# A helical minibinder against a DUF7716 protein

The target is a DUF7716 domain-containing protein from Gammaproteobacteria: MSNLEFEKPYTLEQLVRLLADGVKAASDFCVYTDEYELTGIPSLTCYLAGYPEIDDDDEELYPAFVRENNLELFFYGDQLEDVVRNALTQKANASASEIIDGINWYIKSDTFIDLA

The starting binder has 65 residues: RRKRSPREKAELIRAIVRSQLKELERKLGNSEIVRRYREEFEKIEEDDAEALRRLARILRELLRQ

Here is the predicted structure of the unmutated complex.
């Protein structure tokens, strides 16, 4: 079982499935997309990279890969893992589609979806 | 690149500090230094971006050691 890889294209569906299966990254990460509109769809291209840093001028310095590819911050990795874990706690066999519904709910409401 | 509101900027810096504290705990364990910085972080108001930036710089320096 390999780790989640930085700077590799995943679809959101692939990423959600790997997270649901317990696959981890070697370090803390954020999820970045190549889309301006930040709506989760299964085919959304996602990349993992590090958190931004705060430089000596108090400016946000995104990783070089993110800057060079004009990517947008989609999710903080810890929040995404929480969304996935919450969905699976409610429904152990939640589909990738149901988990993505939870992602979109979280973007809109800053709360966890009720899968009931 | 999408523009961030002041609230969104503060949220981003809070996320950075959360990640820094996790890494500091990984390196130093649940030591008194880690506890003190977690307490300092918890006292900073959610929208106080200036205080959050100062803490982020301090933690960045500690992690470089």

The target site is acidic. A stretch from Y51 to Y62 places hydrophobic P52 and I54 among carboxylates, while D28, Y76, D78, Q79 and D110 extend the surface. The binder meets it with helix 1, helix 3 and an N-terminal loop.

All structures and binding effects here are computed, and none is measured. Each mutant is built on and compared with the template, the best design so far.

## Helices 1 and 3 around target I54

R53->I, in helix 3, is a probable improvement. Isoleucine gives up the salt bridge to target E60 but still rests against D58. Binder I13 replaces A56 against target I54, and binder R60 trades its bridge to target E53 for a hydrogen bond to the I54 backbone. The helices may settle better this way, and the mutant becomes the template.

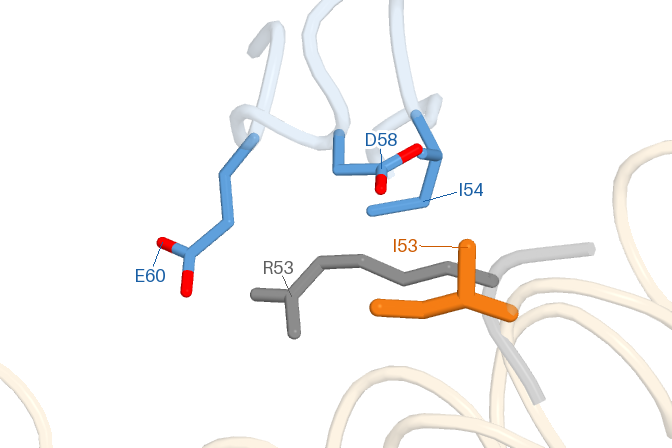
R53->I beside target I54, D58 and E60, with the old side chain gray, the new one orange and target residues blue. Dashes in these pictures mark polar contacts in a single prediction; the text goes by what most predictions agree on, which may be fewer bonds.

L12->W with R18->K makes for a far worse predicted binder. No reliable complex emerges. In the template's helix 1, L12 lies against target P52, E60 and Y76, and R18 pairs with target D78. Tryptophan may be too bulky, or lysine a poor substitute.

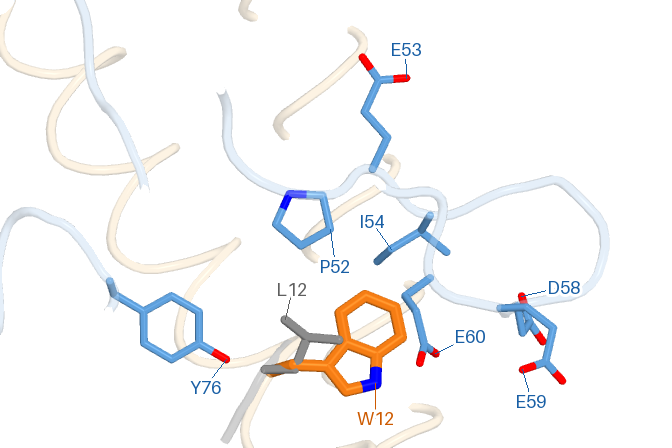
L12->W among target residues including P52, E60 and Y76.

With A15->K and E42->D, predicted affinity holds steady. Lysine keeps alanine's packing against target Y51 and Y76 and gains a bridge to D78, while binder R18 loses its own, so the changes may cancel. Position 42, in helix 2, makes no lasting contact either way. Neither mutation is kept.

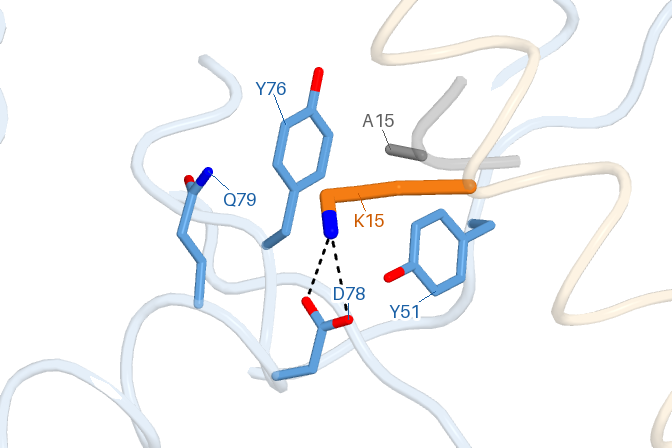
A15->K beside target Y51, Y76, D78 and Q79.

K9->A with I16->P is a probable large impairment. The binder can no longer be placed with confidence. Alanine cannot make lysine's hydrogen bond to the target D58 backbone, and proline likely distorts helix 1 where isoleucine covers target P52, E53 and I54.

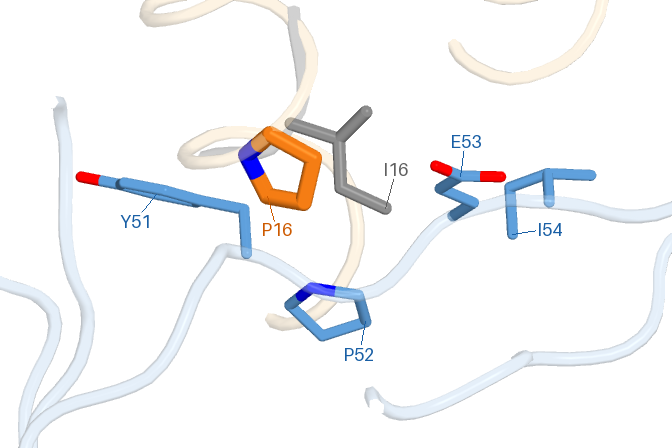
I16->P, laid onto the template's pose, beside target Y51, P52, E53 and I54.

Together, I13->M, I16->M, R18->L and K22->Y make for a much poorer modelled binder. Both methionines still reach target I54, and position 22 stays marginal. Leucine, however, cannot pair with target D78, and binder R60 loses its bridge to target D56. Lost charge pairing is a plausible cause.

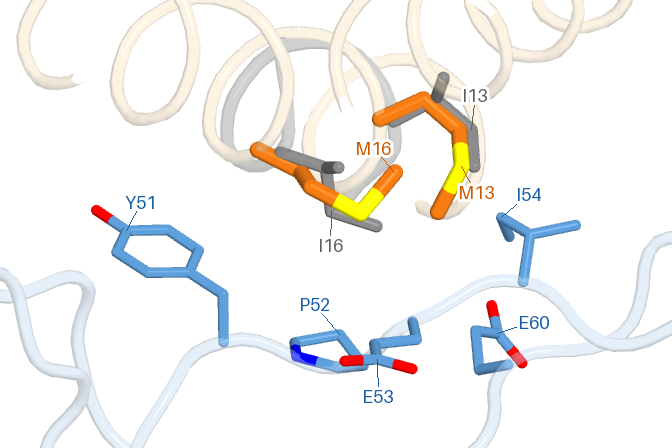
I16->M and I13->M beside target Y51, P52, E53, I54 and E60.

When the binder takes R4->F, K9->N, I53->R and R60->Y, its predicted affinity falls sharply. Arginine 53 regains target E60, but the other mutations remove polar links: position 4 to target E60 and Y62, 9 to D58, and 60 to I54 and D56. These losses probably outweigh the restored bridge.

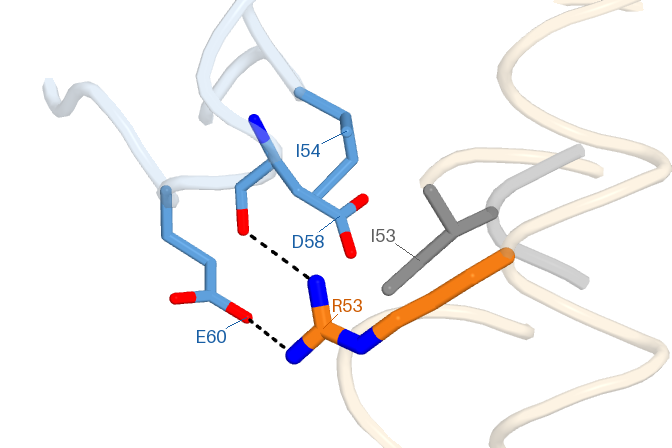
I53->R beside target I54, D58 and E60.

I16->G with R26->Y is a probable severe impairment. There is no trustworthy pose to inspect. Glycine removes the side chain covering target P52 and I54 and tends to loosen helices, while tyrosine cannot replace arginine's bridge to target D28.

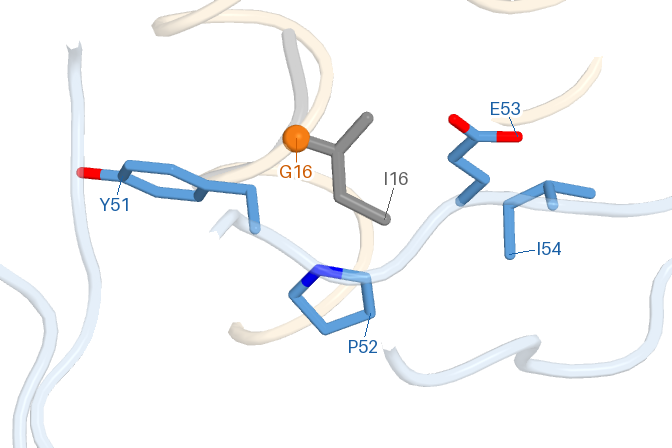
I16->G, laid onto the template's pose, beside target Y51, P52, E53 and I54.

R26->H with I53->Q makes for a worse predicted binder. Histidine lets go of target D28. Glutamine still touches target D58, but binder I13 leaves target I54 and binder R18 leaves target Q79. New salt bridges from binder R7 and R60 apparently do not compensate.

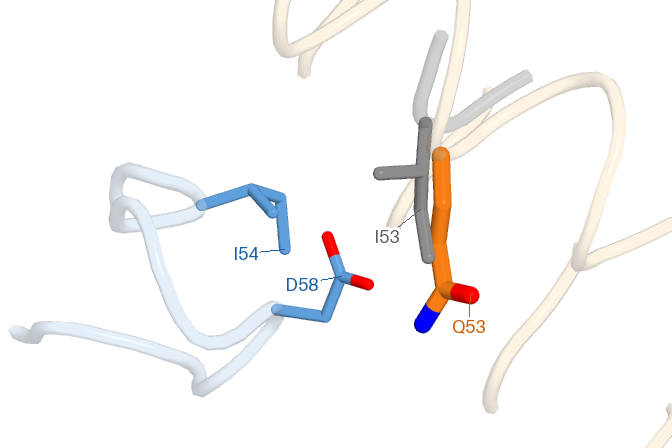
I53->Q beside target I54 and D58.

With E11->W and R60->Y, computed affinity drops steeply. Tryptophan removes a negative charge near target D110 but only grazes Y76. Tyrosine forfeits arginine's links to target I54 and D56. Neither ring seems to find a surface worth burying.

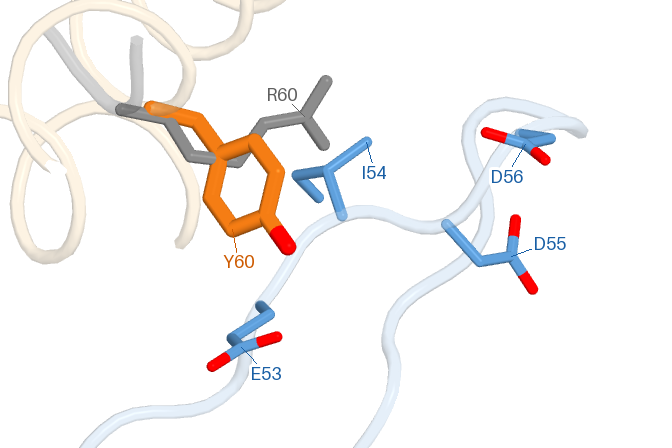
R60->Y beside target E53, I54, D55 and D56.

## Helix 1 and the N-terminal loop

L12->M with S19->K is a probable improvement. Methionine keeps target P52 and E60 but leaves Y76. Lysine stays against target Y51 and replaces serine's hydrogen bond to D28 with packing. Its charge may suit this acidic surface, though the contacts explain the gain poorly: binder R60 loses its bridge to target D56, and binder E23 now sits near the like-charged target D28. Both mutations enter the template.

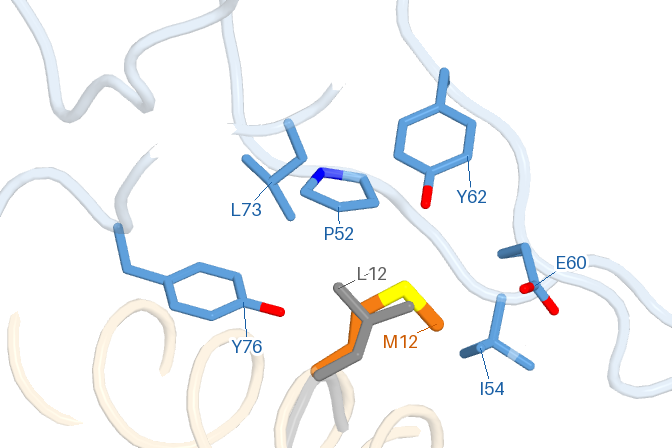
L12->M among target residues including P52, E60 and Y76.

R1->Q, I13->M, K22->H and I53->R leave the predicted binding essentially unchanged. Glutamine hydrogen-bonds to target Y62 and the L71 backbone, where arginine only brushes N70, and methionine keeps target I54. Histidine trades a bridge to target D28 for packing against D78. Binder R53 and K9 take over the bridge to target D58 from binder R57. Gains and losses appear to balance, and the template stays.

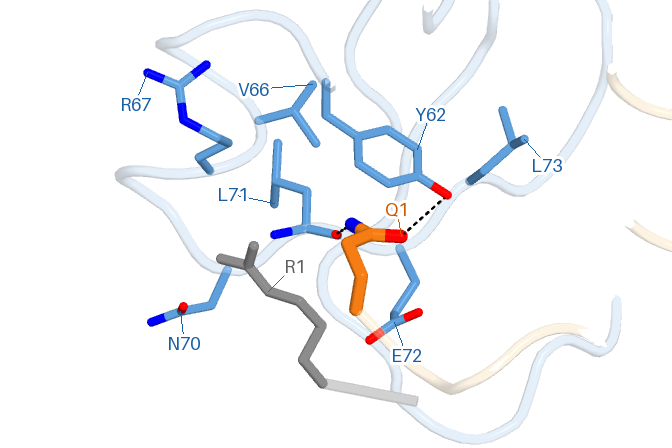
R1->Q among target residues including Y62, N70, L71 and E72.

Through R4->N, K9->H, E11->R and M12->L, predicted affinity rises. Asparagine replaces a bridge to target E60 with a hydrogen bond and keeps Y62, while histidine bonds to E60 instead of the D58 backbone. Arginine 11 turns repulsion from target D110 into a salt bridge, and the restored leucine adds packing against target Y62. The charge reversal is an attractive explanation, but it is never tested alone. All four are carried forward.

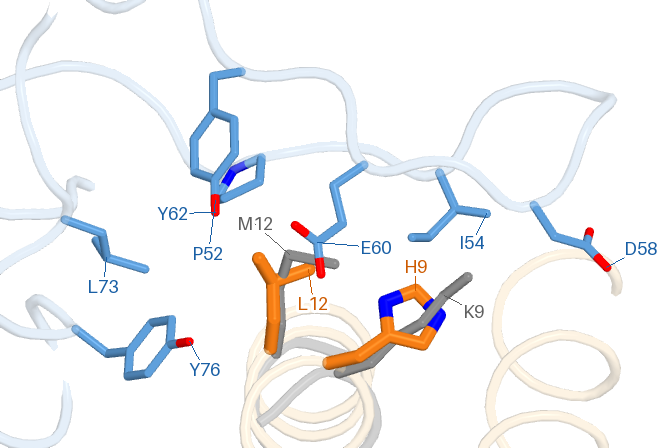
M12->L and K9->H among target residues including P52, D58, E60 and Y62.

## The acidic patches and their neighbours

R57->K, in helix 3, is a probable wash. Lysine keeps the bridge to target D58 and loses hydrogen bonds to the D55 and D56 backbone, which suggests that charge is enough here. The template retains arginine.

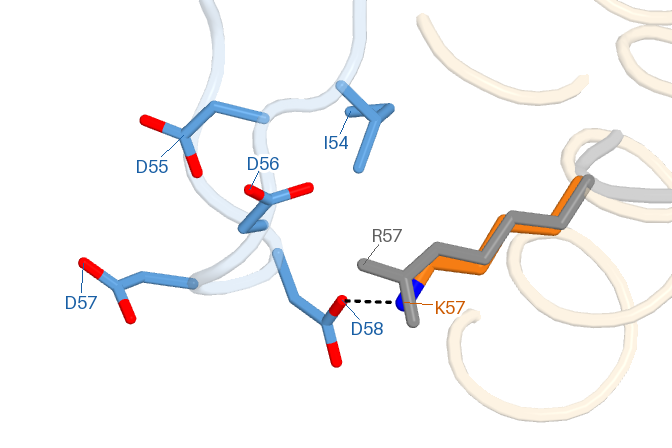
R57->K beside target I54 through D58.

P6->I, R18->A, E23->Q and I53->Y make for a far worse predicted binder. Its placement is too uncertain to assign a cause. Position 6 has no stable contact to lose, and glutamine should ease repulsion from target D28. Alanine, however, removes the bridge to target D78, and tyrosine may crowd target I54 and D58.

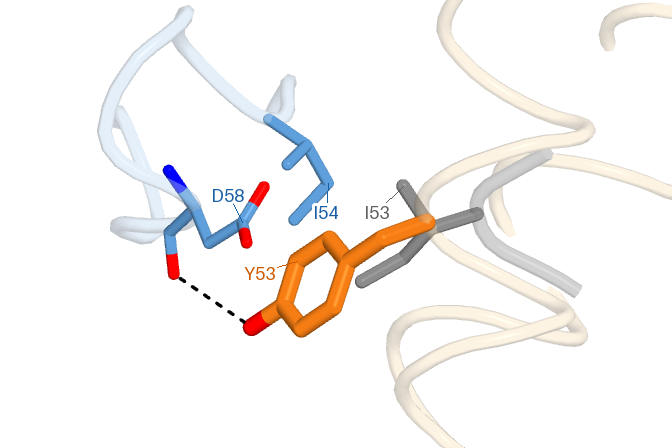
I53->Y beside target I54 and D58.

With R11->Y and R18->F, expected affinity falls. Tyrosine finds target Y76 and hydrogen-bonds to Q79, while phenylalanine hardly meets D78. This seems a poor exchange for the arginines' bridges to target D110 and D78.

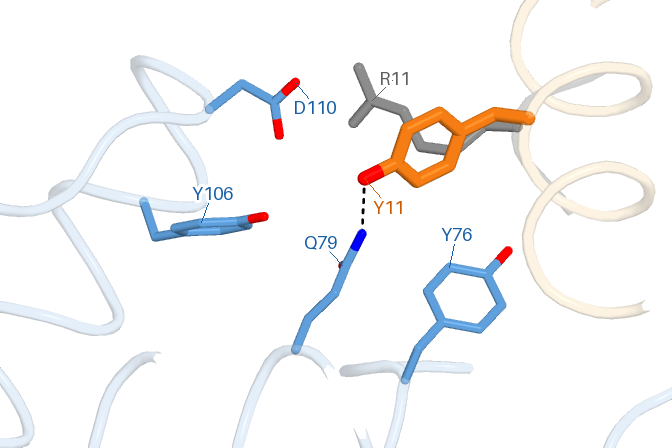
R11->Y beside target Y76, Q79, Y106 and D110.

R2->Y, in the N-terminal loop, is a probable impairment. Arginine lies against target Y36, and its backbone bonds to target E72. Tyrosine holds neither, and binder R1 also comes away from target Y62, L71 and E72, so R2 probably anchors the end of the loop.

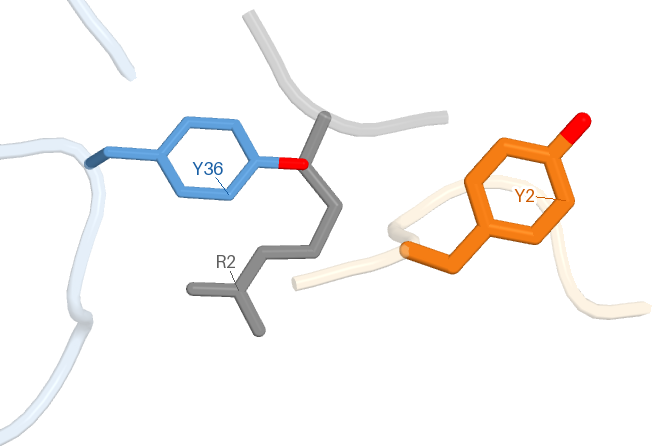
R2->Y near target Y36, with the old binder laid onto the new pose.

R18->K alone makes for a far worse predicted binder. Arginine bridges to target D78 and lies against Q79, whereas lysine scarcely reaches either. Binder I16 also loses target P52 and E53. The longer reach and flat guanidinium of arginine likely help seat helix 1, which may partly explain the earlier mutants that replace it.

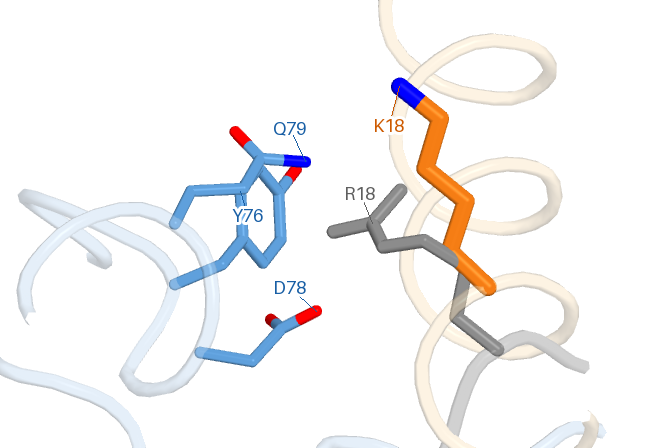
R18->K beside target Y76, D78 and Q79.

## The interface as a whole

The best design carries R4->N, K9->H, E11->R, S19->K and R53->I. It is predicted to bind far better than the start, with a confidently modelled interface.

Its sequence is: RRKNSPREHARLIRAIVRKQLKELERKLGNSEIVRRYREEFEKIEEDDAEALIRLARILRELLRQ

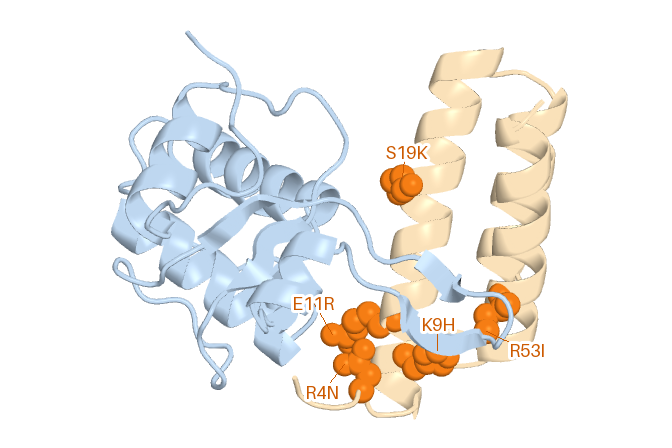
The final complex, with the target pale blue, the binder pale orange and side chains that differ from the start as orange spheres.

The predictions favor an aliphatic centre, with binder L12, I13, I16 and I53 covering target P52 and I54. Around it they favor positive side chains: R11 facing target D110, K19 and R26 facing D28, either arginine or lysine at 57 facing D58, and specifically arginine at 18 facing D78. Binder N4 and H9 supply hydrogen bonds to target E60, binder R60 reaches the target I54 backbone, and R2 holds the loop against target Y36 and E72. Only positions 2, 18, 53 and 57 are tested singly, so the other preferences are less certain.

The predictions disfavor replacing R18, even with lysine, and exchanging interface arginines for aromatic rings. On the evidence of combined mutations, they also disfavor tryptophan at 12 and proline or glycine at 16.